Side-chain changes in an antibody Fv directed at a DUF6908 protein

The target is a DUF6908 domain-containing protein from Halobacteria, possibly represented here by a single domain. Its site consists mostly of strands, which carry acidic residues such as E38, D56, E62 and E76 among the nonpolar V40, V52 and L57, together with a loop bearing R54 and C55.

Target sequence: MKVVQEILAQFGIHSIEQMDVNESYTVEVPGYNDLTIEKVGQQQISVAHHYVQRCDLMCDPEIVFRVENGEWVPIEYTQHPRVYQRDEDGLQLNGFIERWDRNLRQQGFVEAAEK

Starting Fv: VH: QVQLQQSDAELVKPGASVKISCKASGYKVDHSLMHWVKQKPEQGLEWIGYINIYKGETKYNEKFKGKATLTADKSSSTAYMQLNSLTSEDSAVYFCKMRNSGYWGQGTTLTVSS VL: DIVMTQSQKFMSTSLGNRVSVTCKASQNIDSSLAWFQQKPGQSPKTLIYSASKRNSGVPDRFTGSGSGTDFTLTINNVQSEDLAEYFCQQNYDGQYTFGGGTKLEIK

This is the structural model for those sequences.
Amino acid sequence: MKVVQEILAQFGIHSIEQMDVNESYTVEVPGYNDLTIEKVGQQQISVAHHYVQRCDLMCDPEIVFRVENGEWVPIEYTQHPRVYQRDEDGLQLNGFIERWDRNLRQQGFVEAAEK
Amino acid sequence: QVQLQQSDAELVKPGASVKISCKASGYKVDHSLMHWVKQKPEQGLEWIGYINIYKGETKYNEKFKGKATLTADKSSSTAYMQLNSLTSEDSAVYFCKMRNSGYWGQGTTLTVSS
Amino acid sequence: DIVMTQSQKFMSTSLGNRVSVTCKASQNIDSSLAWFQQKPGQSPKTLIYSASKRNSGVPDRFTGSGSGTDFTLTINNVQSEDLAEYFCQQNYDGQYTFGGGTKLEIK
Repeated sequence: MKVVQEILAQFGIHSIEQMDVNESYTVEVPGYNDLTIEKVGQQQISVAHHYVQRCDLMCDPEIVFRVENGEWVPIEYTQHPRVYQRDEDGLQLNGFIERWDRNLRQQGFVEAAEK
Repeated sequence: QVQLQQSDAELVKPGASVKISCKASGYKVDHSLMHWVKQKPEQGLEWIGYINIYKGETKYNEKFKGKATLTADKSSSTAYMQLNSLTSEDSAVYFCKMRNSGYWGQGTTLTVSS
Repeated sequence: DIVMTQSQKFMSTSLGNRVSVTCKASQNIDSSLAWFQQKPGQSPKTLIYSASKRNSGVPDRFTGSGSGTDFTLTINNVQSEDLAEYFCQQNYDGQYTFGGGTKLEIK
């Protein structure tokens, strides 16, 4: 997730150790669901699009990454209401992550974070 | 696994204000909306509103606009509800609640008495 | 606002019996309904969400049914620990409204 690392760098975050657990950053682009980046564990970052549905906060999608020595390994995938996958050794999501990363850049999330 | 810990019971005079806290702990607690619910004896349950803890975004039941103000401190994963211009009608147990599947705080009893 | 009506305020039964708690919405809410249990002096506990889905840790003897406007919580093989008040709640229109509750007594 290169776009996510670029966004974090704009907030002064260059490594996961600079974040406290539950520290988060939200980027808003009109016409798209908000992008939220949160430290959810000692070495875990969540990247998610959120929306509100019927009094709940939903994600479409959310990926939790384990981050060690700069390597981002996807270990959890959620797409409400029906999709959930978890694999501590790593999910096979490289194609999806590449497309999502490209889409986030084209949709203007890097530029939105600069403001 | 989420836990919600609310502040202690309050005894206050009419016309005062009070601020009730709800601290969330557990996995992805900031990825949830925090709801507030009022329960009076014999009158059941009323929804006050919700807050998104890390965005600060709120939605209120129209009945409670002006009475309740919802805020949050995302650094401590704590939501707050301030109740203003208290009357005896505000005496109730107030719950925080996270997610529709239902993590509930232990409740905070507010007694407004002269 | 969507009004949730529980027409029975009190119900009495014996251990092992089957009871049904009913809830009616003032308009169609699809399946956007939850059932809560509240024991005396305790916080509410979610039993059923989405009309029929049991929450984690809830015994199989609790079942939810219905859609649209008419909903039922059925408790099979009633146990002594089921002494509680039961509430329905809708979340269809982006807010909560609650039924008035049904107190279950066990003789």

Binder residues take the prefix H: (heavy chain) or L: (light chain), target residues take none, and numbering is sequential along each chain. All structures and effects described here are predictions from a structural model and remain unverified by experiment. Each mutant is built on, and compared with, the incumbent, the best design so far.

(1) L:Q95->E merits a look, as it leaves predicted binding about where it was. Glutamine and glutamate alike only graze C55 from this CDR-L3 position, so the added charge appears to have little to act on. The starting design remains the incumbent.

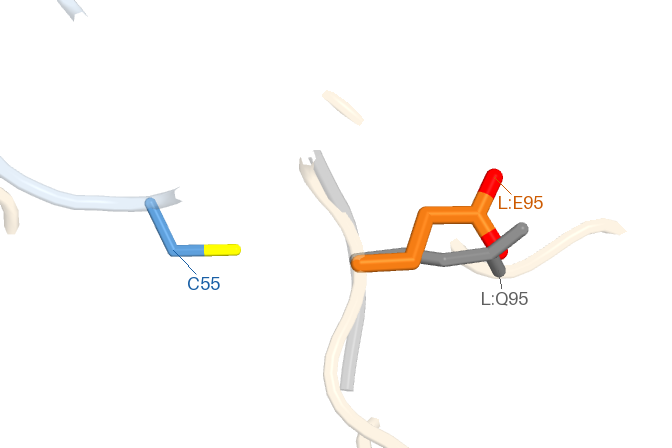
L:Q95->E beside C55, with the old side chain in gray, the new one in orange and the target in blue. Dashes in these pictures mark polar contacts in a single prediction; the text goes by what most predictions agree on, which may be fewer bonds.

(2) Owing to H:V29->F + H:N52->Y, the modelled complex weakens. In the incumbent, H:V29 in CDR-H1 brushes N22 and H:N52 in CDR-H2 brushes L57, whereas the mutant cannot be placed reliably on the target. The aromatic rings may need more room than is available, but neither change can be blamed individually. Both are dropped.

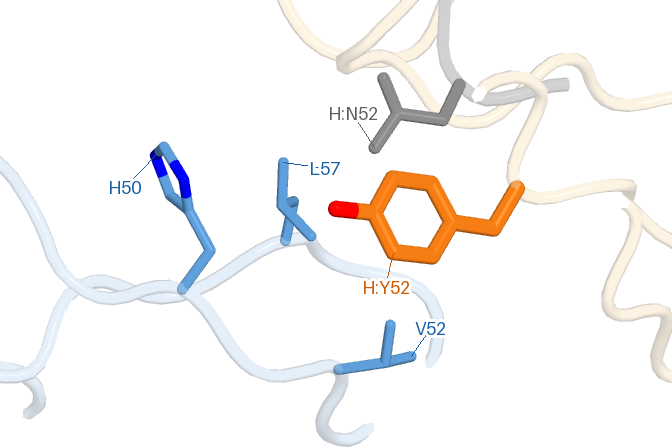
H:N52->Y with H50, V52 and L57.

(3) Against the target, the L:G94->I mutant is predicted to perform far worse than the incumbent. The CDR-L3 glycine lies just within reach of C55, and with isoleucine no dependable binding mode emerges. A branched side chain could crowd the target loop or disfavor a backbone shape that glycine permits. Glycine stays.

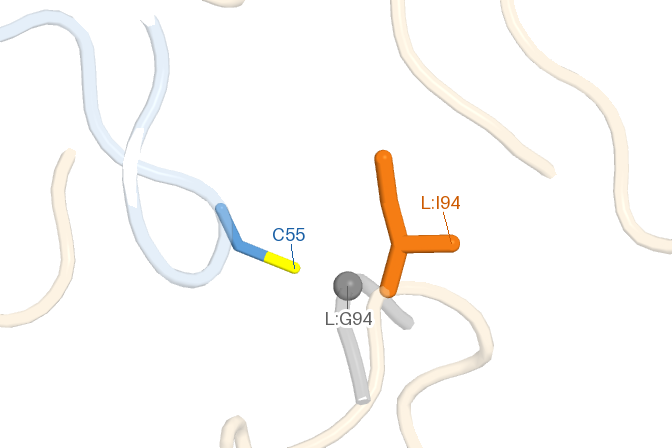
L:G94->I near C55, with the mutant laid onto the earlier design's pose.

(4) L:N91->I merits a look, as it sharply impairs predicted binding. This CDR-L3 asparagine hydrogen-bonds to the backbone of R54, and the mutant's placement is uncertain. A branched, wholly nonpolar side chain probably sits poorly against exposed polar backbone. The change is discarded.

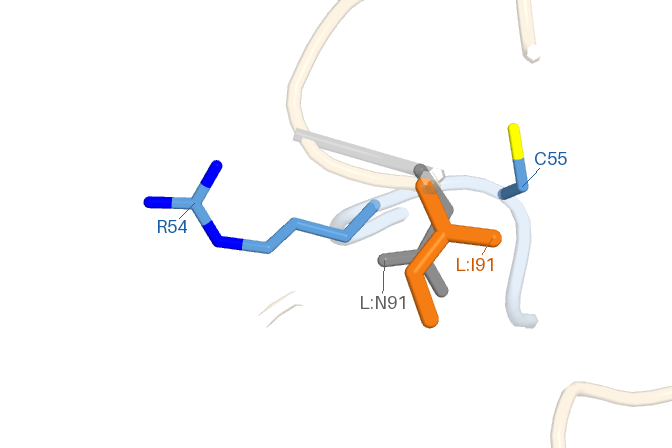
L:N91->I near R54 and C55, with the mutant laid onto the earlier design's pose.

(5) With H:E57->D, the modelled complex holds much as before. Neither acid makes a lasting contact with the target from this CDR-H2 position, which probably explains why shortening it matters so little. The incumbent is unchanged.

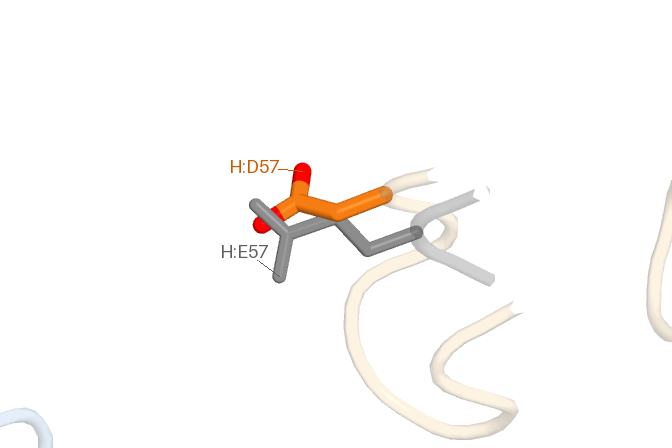
H:E57->D, with no target residue close enough to be drawn.

(6) Against the target, the L:N91->D mutant is predicted to perform better than the incumbent. The hydrogen bond to the R54 backbone gives way to packing against C55, and the new carboxylate sits near the like-charged D56. These contacts do not readily explain the gain. Taken with isoleucine, the result suggests that the position suits a compact polar side chain. This mutant becomes the incumbent.

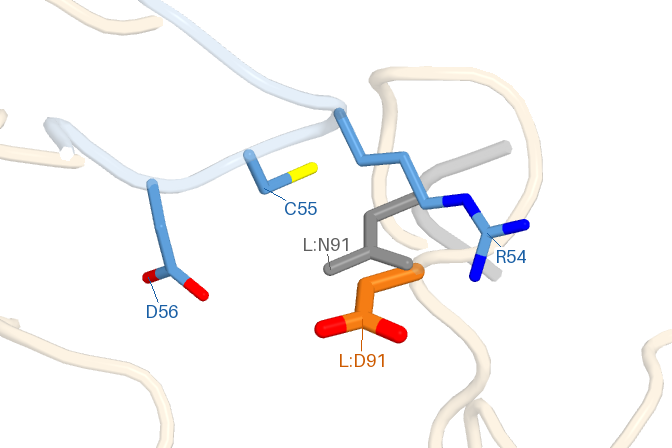
L:N91->D with R54, C55 and D56.

(7) H:S32->T + L:D30->E merits a look, as it improves predicted binding. Threonine in CDR-H1 skims L57 as serine did, and glutamate in CDR-L1 preserves the aspartate's salt bridge to R54. Elsewhere, H:L33 gains packing against C55, while H:N100 loses a backbone hydrogen bond to D56. The longer acid may reach R54 more comfortably, or the added methyl may settle CDR-H1, but their effects cannot be separated. Both are carried forward.

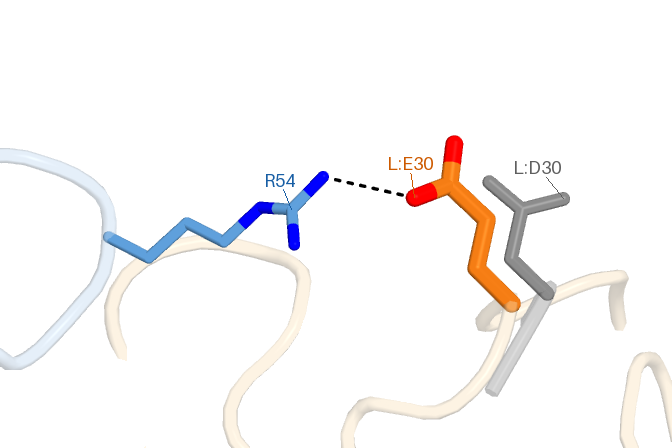
L:D30->E with R54.

(8) Owing to H:H31->D, the modelled complex weakens greatly. The CDR-H1 histidine hydrogen-bonds to E38 and E62, and its replacement leaves no convincing arrangement of the complex. Aspartate removes the ring and would place a negative charge beside these glutamates, which probably repel it. Histidine is retained.

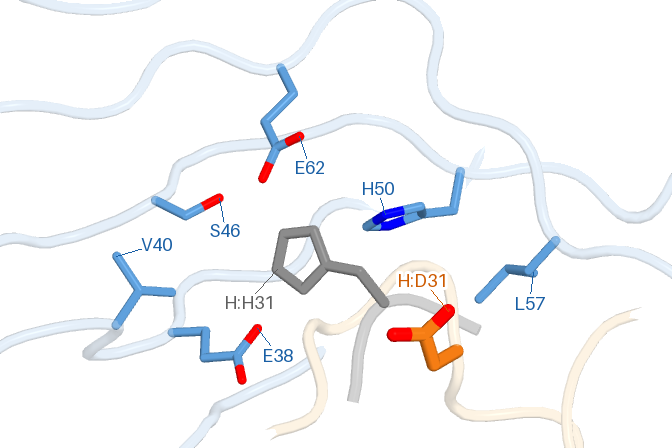
H:H31->D with E38, V40, H50, L57 and E62 among the target residues drawn.

(9) Against the target, the H:K28->I mutant is predicted to perform far worse than the incumbent. This CDR-H1 lysine lies against V40 and forms salt bridges with E62 and E76, whereas isoleucine holds no persistent contact. H:Y27 also loses its hydrogen bond to E76. New packing between H:H31 and H50, and relief of the like-charge pairing of H:D30 with E38, fail to compensate. The acidic patch seems to call for a long, positive side chain, and lysine stays.

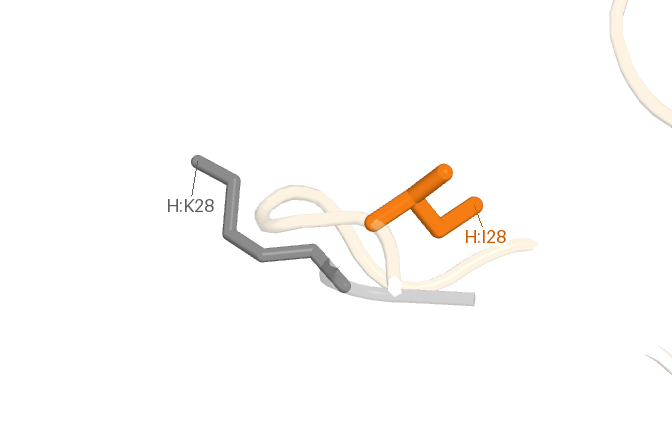
H:K28->I, with the old binder laid onto the new pose and no target residue close enough to be drawn.

(10) H:T32->V + H:L33->G merits a look, as it severely impairs predicted binding. In the incumbent, H:L33 nestles among V52, C55, D56 and L57, and H:T32 lightly touches L57. Neither replacement stays in contact with the target, and the Fv adopts a different pose. Loss of the leucine's nonpolar bulk is the likelier cause, although the changes are not tested apart. Neither is kept.

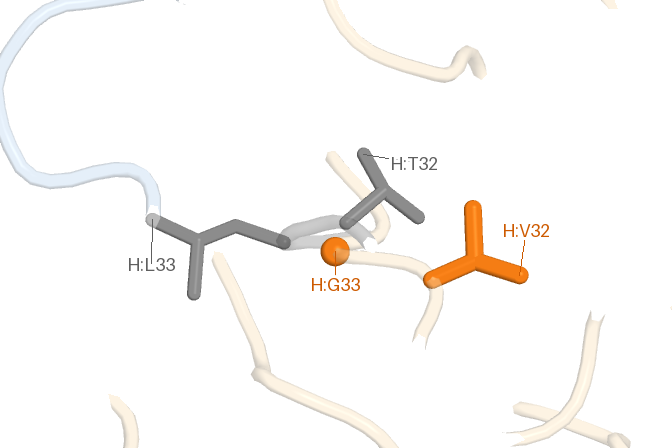
H:T32->V + H:L33->G, with the old binder laid onto the new pose and no target residue close enough to be drawn.

(11) Owing to H:H35->V, the modelled complex weakens greatly. This CDR-H1 histidine both rests against C55 and hydrogen-bonds to its backbone, and the valine mutant has no well-defined position on the target. Valine is shorter and its side chain cannot hydrogen-bond, so it presumably fills neither role. The incumbent stands.

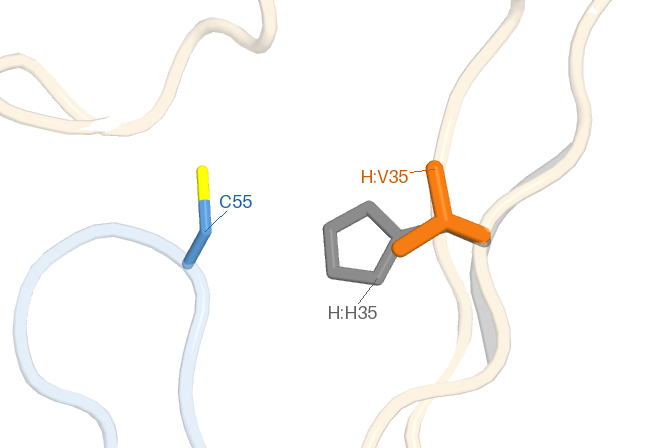
H:H35->V near C55, with the mutant laid onto the earlier design's pose.

(12) Against the target, the H:N100->P mutant is predicted to perform better than the incumbent. By this stage the CDR-H3 asparagine only grazes C55 and D56, whereas proline packs against D56 and L57. H:H31 trades its hydrogen bonds with E38 and E62 for packing against H50 and L57, and framework residue H:K74 gains a hydrogen bond to S24. The proline ring plausibly provides a closer fit while stiffening the loop. This mutant becomes the incumbent.

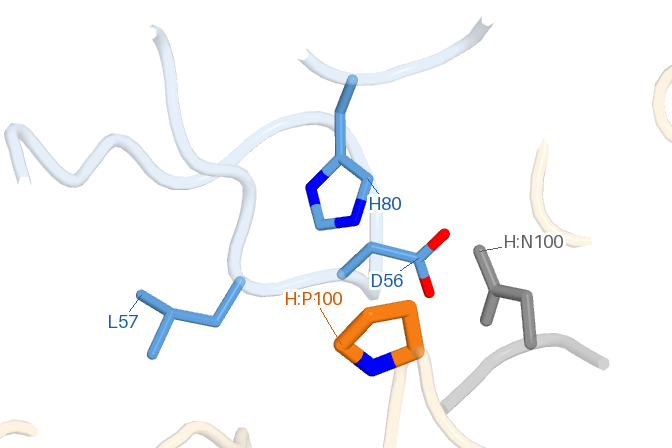
H:N100->P with D56, L57 and H80, with the old binder laid onto the new pose.

(13) H:Y27->F + L:S32->W merits a look, as it strongly impairs predicted binding. Phenylalanine in CDR-H1 keeps the contact with V40 but lacks the hydroxyl that bonds to E76 and R86. Tryptophan in CDR-L1 leans against R54, replacing the serine's hydrogen bond to it. H:H31 regains its bond to E38 but leaves L57, while H:L33 loses its packing with C55 and H:Y54 its bond to E38. The missing hydroxyls may explain the decline, though their shares are unknown. Both changes are dropped.

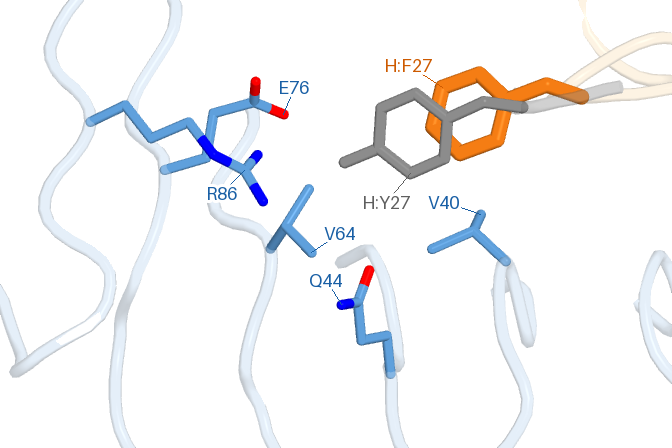
H:Y27->F with V40, Q44, V64, E76 and R86.

(14) Owing to H:G26->L, the modelled complex weakens greatly. Leucine, like glycine, merely brushes N22, but its CDR-H1 neighbors rearrange. H:Y27 hydrogen-bonds to Q44 in place of E76, and H:V29 gains packing with N22 and a backbone bond to E38. Meanwhile H:H31 and H:L33 lose their packing with L57 and C55, respectively. Glycine probably allows a loop shape that aligns these side chains, and it is retained.

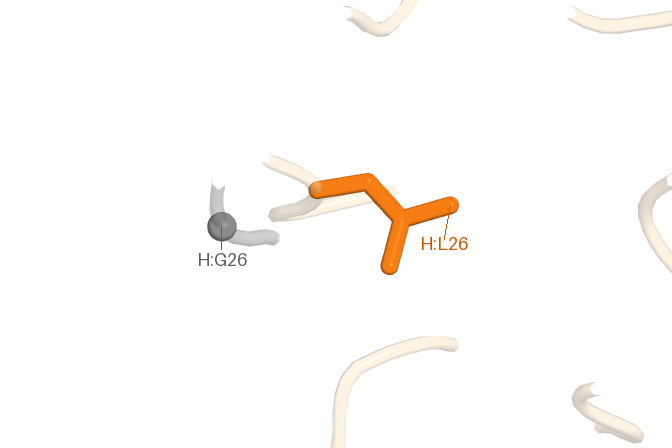
H:G26->L, with no target residue close enough to be drawn.

(15) Against the target, the H:H31->S mutant is predicted to perform far worse than the incumbent. Histidine now fits against H50, L57 and C59, whereas serine instead hydrogen-bonds to H50 and E62. H:V29 gains packing with N22, but H:L33 loses it with C55, and H:Y54 loses both packing and hydrogen bonding with E38. Since aspartate also fares badly, the ring's bulk appears to matter in a way that new hydrogen bonds cannot replace. The change is discarded.

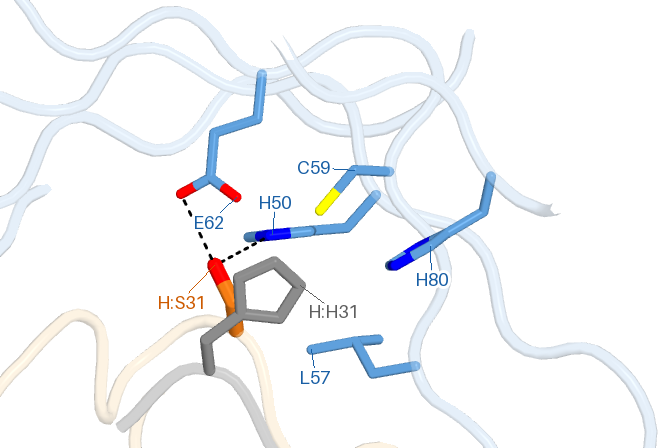
H:H31->S with H50, L57, C59, E62 and H80.

The best design overall is mutant 12, which carries H:S32->T + H:N100->P + L:D30->E + L:N91->D. It is predicted to bind far better than the starting Fv, and its interface is modelled with confidence.

Final Fv: VH: QVQLQQSDAELVKPGASVKISCKASGYKVDHTLMHWVKQKPEQGLEWIGYINIYKGETKYNEKFKGKATLTADKSSSTAYMQLNSLTSEDSAVYFCKMRPSGYWGQGTTLTVSS VL: DIVMTQSQKFMSTSLGNRVSVTCKASQNIESSLAWFQQKPGQSPKTLIYSASKRNSGVPDRFTGSGSGTDFTLTINNVQSEDLAEYFCQQDYDGQYTFGGGTKLEIK

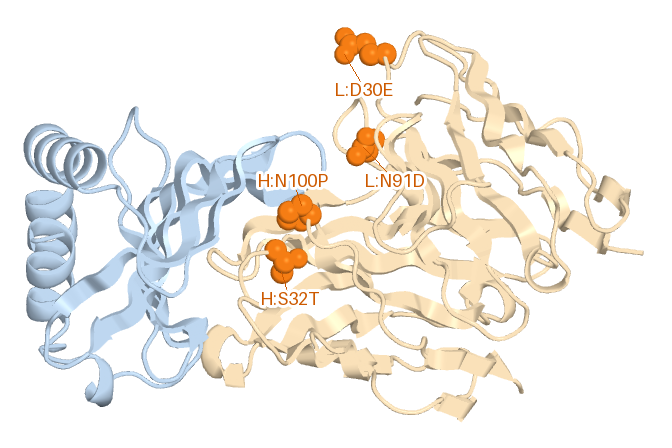
The whole final complex, with the target in pale blue, the binder in pale orange and side chains that differ from the start as orange spheres.

For the acidic strands of this target, the predictions favor a long cation at H:28 to meet E62 and E76, and a tyrosine at H:27 to cover V40 while bonding to E76 and R86. Around L57 they favor close packing, supplied by histidine at H:31, leucine at H:33 and proline at H:100. Further support, not probed by mutation, comes from H:Y54, which spans S24, T36, E38, H50 and L57, and from salt bridges of H:K55 with E28 and D34 and of H:R99 with D56.

At the R54 and C55 loop, the favored partners are histidine at H:35, a compact polar residue at L:91 (preferably aspartate), an acid at L:30 and serine at L:32, with L:Y92 and L:Y96 packed alongside. The evidence for H:27, H:33, L:30 and L:32 rests on paired changes and is less direct.

The predictions disfavor bulky replacements for the glycines at H:26 and L:94, small or acidic residues at H:31, paired aromatics at H:29 and H:52, and nonpolar substitutes for side chains that form salt bridges or hydrogen-bond to the target's backbone. Conservative changes at the peripheral H:57 and L:95 are expected to make little difference.